Student: Which surface does this 66-residue minibinder cover on its target, a glutathione S-transferase from Caulobacteraceae?

The target is: MTAPRLTFYYTPTTCSLASHVALEESGLAFEASRIRLHDPESVEIWRRTNPTGGVPALMSDERLLTENVAILNYVAHLAPDAGLLPDDAFEQAKALSLTAWFASTVHITGRMARAPFRFTSDRAAHEPLTLEGRRRFEANLRRVDGLLAGRDWLVGDRLSVADAYALVFYAWGVVGDYPMAELSHYSALARRMAERPGVQRAMAREKTPPFPS

The starting binder is: FLHLGAYATSDEDLFQLLKEQARKYIEEGNYEELRKLLTYIHHYLGEDYEDDEFIQEAARRQGLNF

A model of the two together, with the target as the first chain:
Amino acid sequence: MTAPRLTFYYTPTTCSLASHVALEESGLAFEASRIRLHDPESVEIWRRTNPTGGVPALMSDERLLTENVAILNYVAHLAPDAGLLPDDAFEQAKALSLTAWFASTVHITGRMARAPFRFTSDRAAHEPLTLEGRRRFEANLRRVDGLLAGRDWLVGDRLSVADAYALVFYAWGVVGDYPMAELSHYSALARRMAERPGVQRAMAREKTPPFPS
Amino acid sequence: FLHLGAYATSDEDLFQLLKEQARKYIEEGNYEELRKLLTYIHHYLGEDYEDDEFIQEAARRQGLNF
């Protein structure tokens, strides 16, 4: 048996949901370990393992991997029969392109909208950052919706790591009171994903509320 | 309440602002906005509200299971 021992470090409601869903969909055995990011003592202890102090993180046999993009790719290769990446090299590159855009652009615009204080201590800049963050995050959600027109999944013909990551931003859109009902293709993706047992297990462990109809 | 991030200096400060807004919604009987705010606290702040007795009781009374 050459399967690695996996421990997944996560915080409910964060972007770590993407890798959480991928791990459940993979069928790989893993231990889930919740990190309390708002507890300074817990974060101090956590930084002894992960100097970034963040989530997600995946421990594979004593080797720590951080970043959704990397974890999603690793999980997909550990469980190729789960089909979390398409077989075609160019389609795999498209999945990587999307997850990178999610990490570098979509996530950051969501943070701008919610927590401008993470960008600057200049209080005069906070409201402009919030407004611009909401505008850009909504534009990004509409872009994901457009990519799904005529498709069931973002890449290929079955659920991939790109869809797992997209689900994070759908959830953020719902809670942030964005007009998600207008995004009919994105909403259809979220409903389709919510019917999958692996997604259900991840959402139940995180106590993520169901999406509105 | 979605604008309160612009007034906060940290996640902890934002939580305190949101908690005061929750009190206002309760006093006003504005339970629809209260439920949205409690869901937002759970989603964006996570751990802070799990230890707060006021937020936990408010969520329980609104039928929210976090």

Tutor: It covers a helical patch bearing target residues R114, F117, R118, W172 and V175, along with loops around T13 and H38. Every structure and binding outcome here is computed, and none is measured.

Student: Binder E50, in helix 4, has no steady target contact. What is the expected affinity change for E50P?

Tutor: None to speak of. Proline makes no lasting contact either, so there is probably little to lose in this pose.

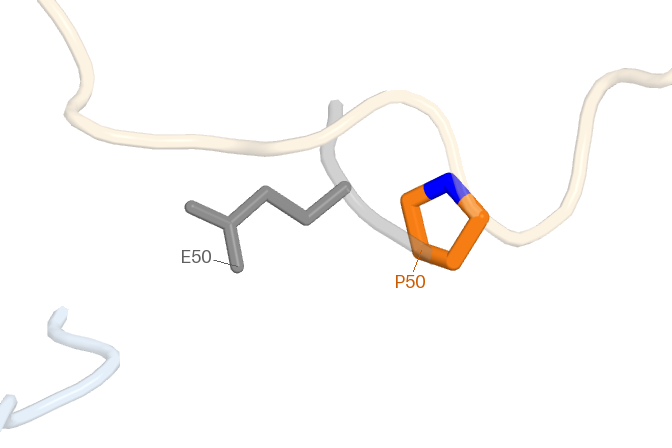
E50P, with the old binder laid onto the new pose, shows the old side chain gray and the new orange; target residues, blue elsewhere, are too distant to draw. The close-ups each come from a single predicted structure, whose polar contacts are dashed; a bond that most other predictions lack is treated as absent in the text.

Student: Binder D11, in helix 2, touches target H38 and F117 and forms a salt bridge with R118. Does D11R bind less or more avidly than the baseline, our best design so far?

Tutor: Less avidly, by prediction. No reliable pose emerges; plausibly, the new positive charge repels target R118.

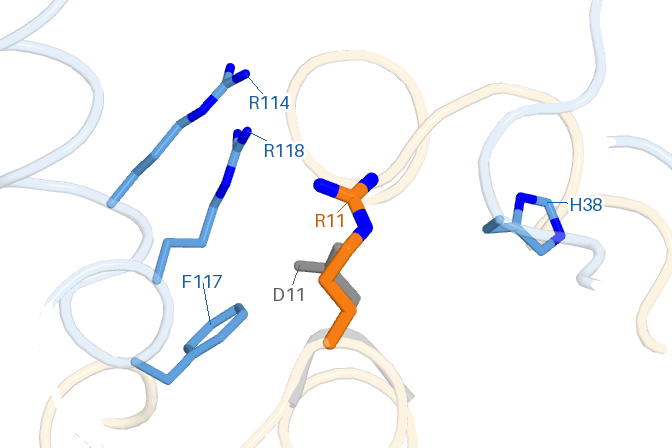
D11R beside target H38, R114, F117 and R118.

Student: Binder E47, in helix 4, pairs with target R34. Is binding diminished by E47A?

Tutor: No, predicted binding is undiminished. Alanine touches target P12 and hydrogen-bonds to R34 through its own backbone, while binder D48 bonds to the backbone of target L37. These may offset the lost salt bridge.

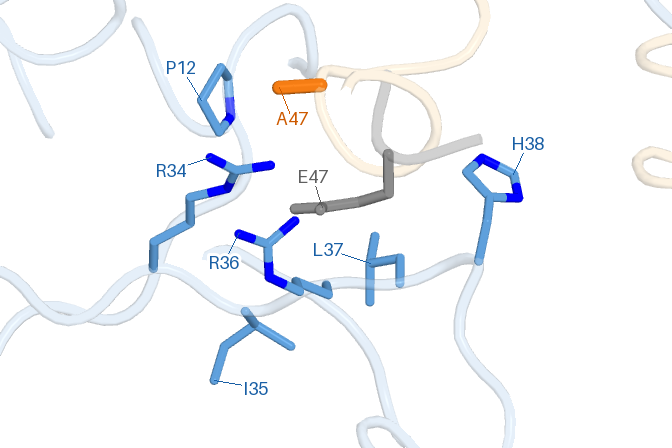
E47A with target P12 and R34 through H38.

Student: Binder Y44, in helix 3, lies against target R114 and V175, hydrogen-bonding to R114 and the W172 backbone. Does Y44E bind better?

Tutor: No, it is predicted to bind worse, and its placement is uncertain. A charged glutamate is probably a poor substitute for the ring's broad packing surface.

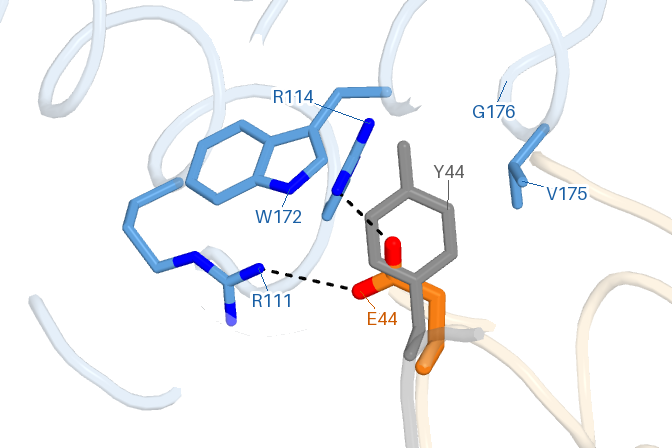
Y44E among target R114, W172 and V175.

Student: Back at binder D11, the partner of target R118, what affinity change is expected for D11L?

Tutor: A decrease, with no dependable pose. Since neutral leucine also does worse, losing the negative charge seems costly even without added repulsion.

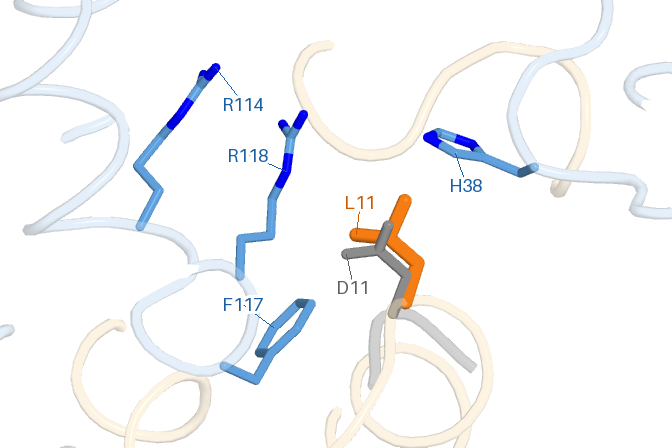
D11L beside target H38, R114, F117 and R118.

Student: Binder A8, in a loop, rests on target F117. Does A8L bind less or more avidly?

Tutor: Less avidly, in the prediction. The mutant cannot be placed with confidence; perhaps leucine is too bulky for the space alanine occupies.

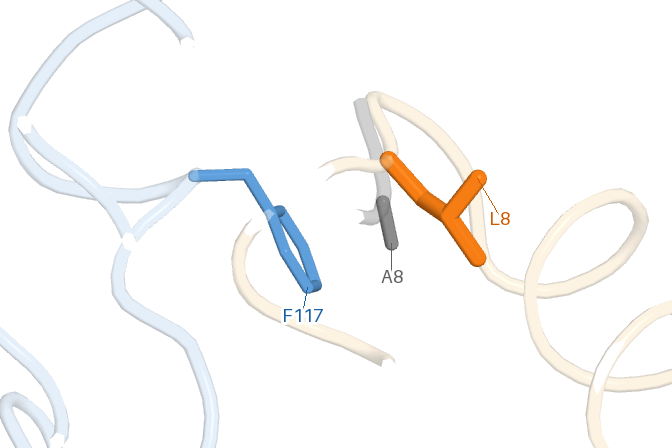
A8L next to target F117.

Student: Binder Y7, in helix 1, hydrogen-bonds through its backbone to target R123, and binder loop residue F66 grazes target K207. Does Y7R+F66M diminish binding?

Tutor: Yes, predicted binding is diminished, and the pose is unresolved. An arginine near target R123 could be repelled, but neither swap is tested alone.

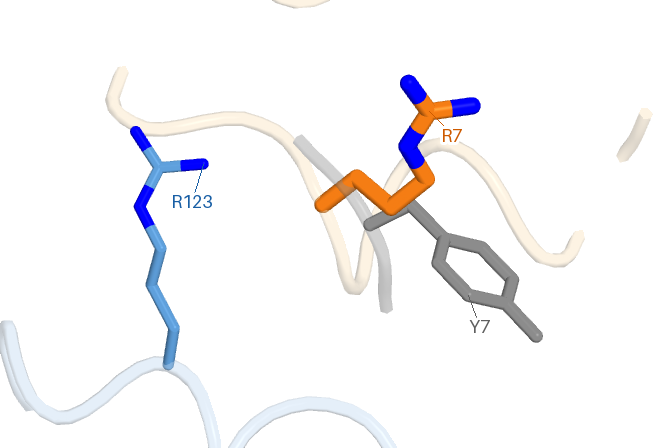
Y7R near target R123.

Student: Binder L2, in a loop, touches target G176. Is binding better with L2R?

Tutor: No, it is modelled as about the same. Arginine keeps that contact, hydrogen-bonds to the backbone of target V175 and forms a salt bridge with D177. The cost of taking charged groups out of water may cancel the gain.

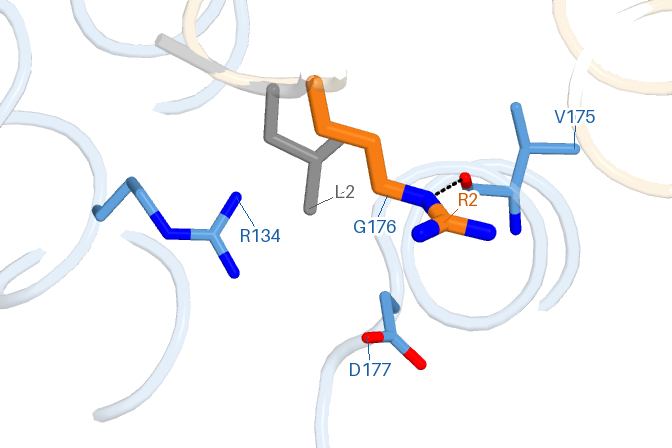
L2R with target R134, V175, G176 and D177.

Student: Binder G46, in helix 4, only brushes target H38. What is the expected affinity change for G46I?

Tutor: A large increase, so this mutant replaces the start as the baseline. Isoleucine settles against target P12. Binder Y40 gains contact with target R114, and binder E47 trades its salt bridge with target R34 for contacts with L37. A nonpolar side chain probably fills space that glycine leaves empty, and may also steady the helix.

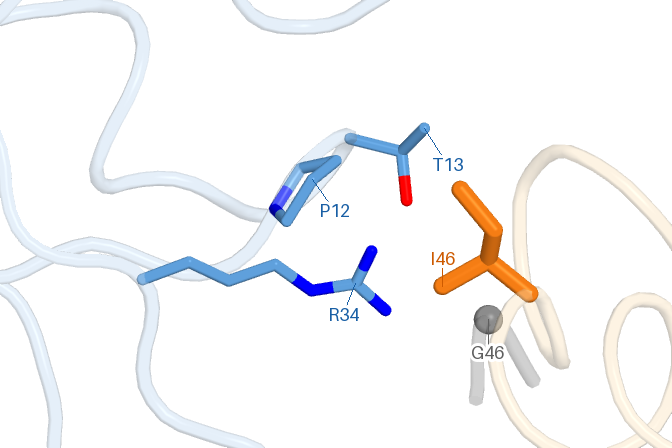
G46I beside target P12, T13 and R34.

Student: Binder D11 now pairs with target R114 and R118 and touches F117, while binder D48, in helix 4, hydrogen-bonds to target H38. Does D11E+D48F bind less or more avidly?

Tutor: More avidly, by prediction, and both swaps are carried forward. Glutamate keeps target R118 and F117 and touches H38, which phenylalanine also lies against. Binder Y44 gains packing with target W172. Retaining the acid while adding a ring may help, though the credit cannot be divided.

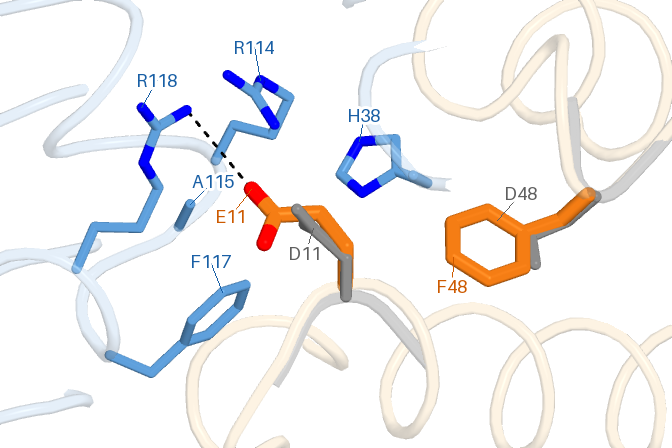
D11E+D48F with target H38, R114, F117 and R118.

Student: Binder D51, in helix 4, forms a salt bridge with target R36. Is binding diminished by D51K?

Tutor: No, computed binding is undiminished, and the baseline stays. Lysine finds no steady partner, so that bridge seems dispensable, although new packing elsewhere, such as binder T39 against target P209, might compensate.

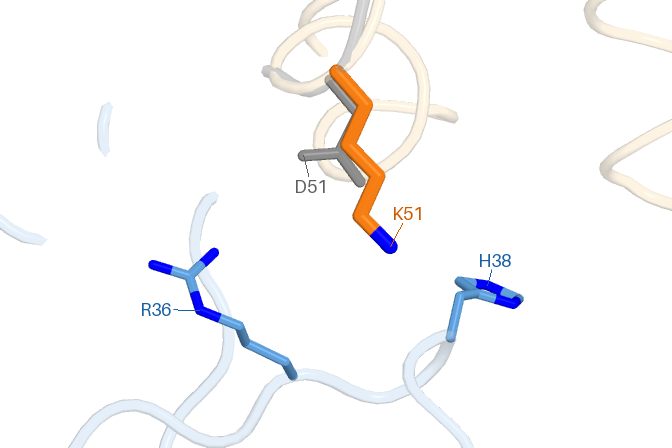
D51K near target R36 and H38.

Student: Binder Y40, in helix 3, lies against target R114 and V175, and binder I46 against target P12. Does Y40V+I46E bind better?

Tutor: No, it is predicted to bind far worse, with no trustworthy pose. Shrinking one packing residue and putting a charge on another probably removes nonpolar contact, but either swap could dominate.

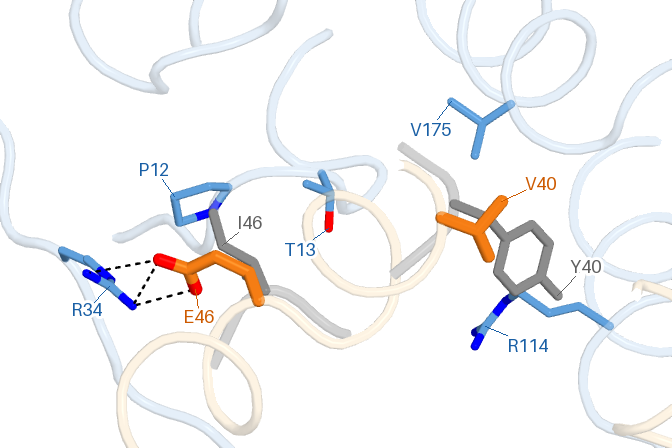
Y40V+I46E with target P12, T13, R34, R114 and V175.

Student: Binder Y44 sits against target R114, W172 and V175 and hydrogen-bonds to the W172 backbone. What affinity change is expected for Y44F?

Tutor: An increase, and the swap joins the baseline. Phenylalanine keeps the packing without that hydrogen bond. Binder T39 now reaches target V175, and binder H42 and I46 reach target K207, with the isoleucine leaving P12. The ring seems to be what counts; burying the hydroxyl may cost more than its bond repays.

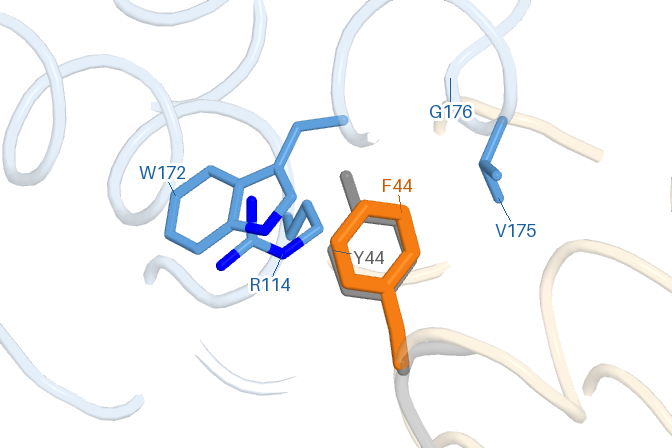
Y44F among target R114, W172, V175 and G176.

Student: Binder K36, in helix 3, forms a salt bridge with target D177. Does K36E bind less or more avidly?

Tutor: Less avidly, as modelled. Glutamate holds no steady contact, probably because an attractive pair becomes two neighbouring negative charges.

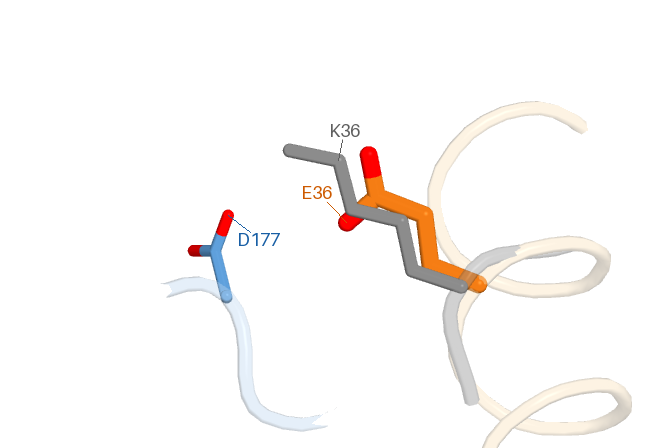
K36E near target D177.

Student: Binder H3, in helix 1, has no steady partner, while in this baseline binder E50 forms salt bridges with target R34, R36 and K207. Does H3Y+E50S diminish binding?

Tutor: Yes, predicted binding is diminished. Tyrosine meets target T130, L131 and R134, but serine only skims R34. The lost bridges may outweigh the added packing, though the swaps are not separated.

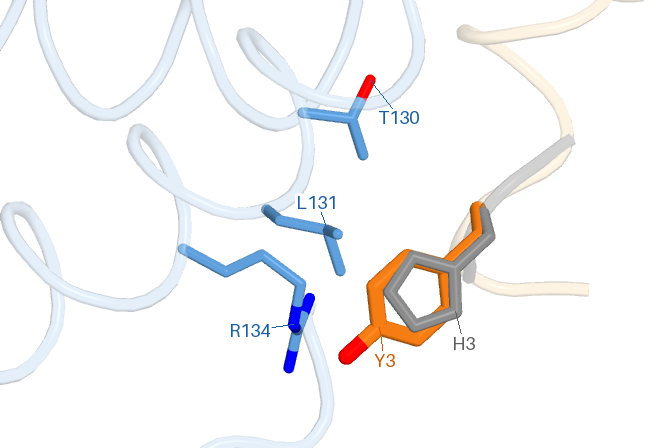
H3Y beside target T130, L131 and R134.

Student: With binder E50 bridging those same basic residues, does E50I alone bind better?

Tutor: No, far worse, by prediction. Isoleucine makes no lasting contact and cannot pair with the positive cluster, which likely explains the loss. E50P is tolerated in the starting design, but there the glutamate has no steady bridges to lose.

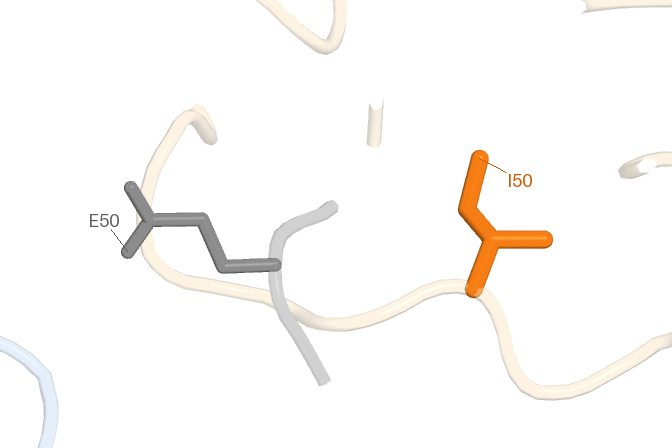
E50I, with the old binder laid onto the new pose and no target residue close enough to draw.

Student: Binder F44 nestles against target R114, W172 and V175. What is the expected affinity change for F44Q?

Tutor: A large decrease. Glutamine hydrogen-bonds to target R114 and still touches V175, but loses W172. Together with Y44E, this suggests that polar side chains cannot replace the aromatic ring.

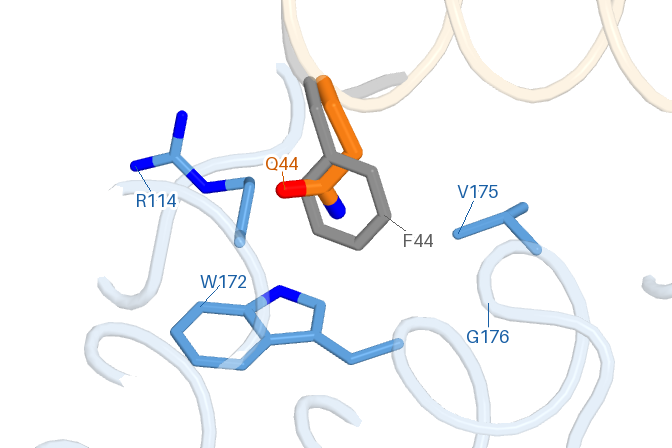
F44Q among target R114, W172, V175 and G176.

Student: Binder H42, in helix 3, leans on target K207, and binder E50 bridges target R34, R36 and K207. Does H42A+E50D bind less or more avidly?

Tutor: Far less avidly, in the prediction. Alanine just grazes target T13, and aspartate pairs only with R34. The shorter acid may lack the reach, but losing the histidine's packing could matter too.

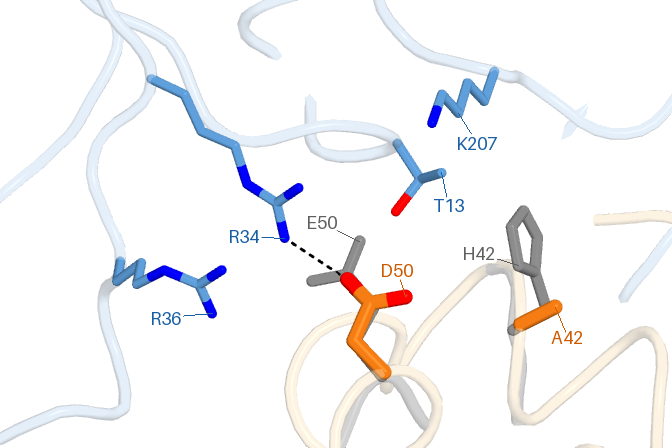
H42A+E50D with target T13, R34, R36 and K207.

Student: Which design ranks best overall?

Tutor: D11E+Y44F+G46I+D48F, which is predicted to bind far better than the start and has a confidently modelled interface.

Its sequence is: FLHLGAYATSEEDLFQLLKEQARKYIEEGNYEELRKLLTYIHHFLIEFYEDDEFIQEAARRQGLNF

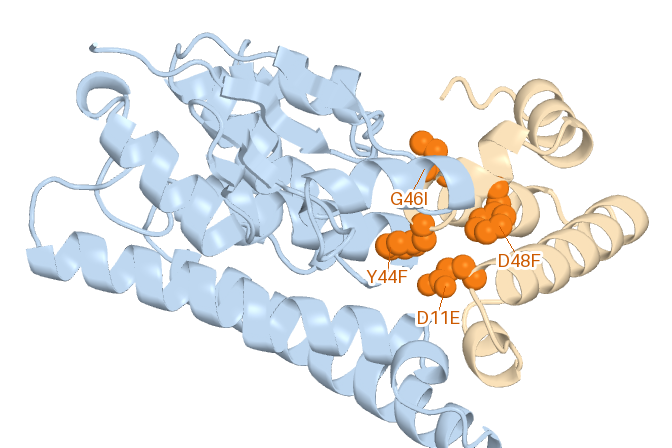
The whole final complex, with the target pale blue, the binder pale orange and side chains that differ from the start as orange spheres.

Student: So what does this target want from a binder?

Tutor: The predictions favor nonpolar packing from helices 3 and 4: phenylalanine at binder position 44 against target R114, W172 and V175, and isoleucine at 46 by target T13 and K207. Rings at 40 and 48 also appear suitable, though that evidence comes from paired swaps.

Around these, they favor complementary charges: an acid at binder position 11 for target R118, lysine at 36 for target D177 and, in the best design's pose, glutamate at 50 for target R34, R36 and K207. They disfavor removing or reversing those charges, putting glutamate or glutamine at 44, and enlarging the alanine at 8 to leucine.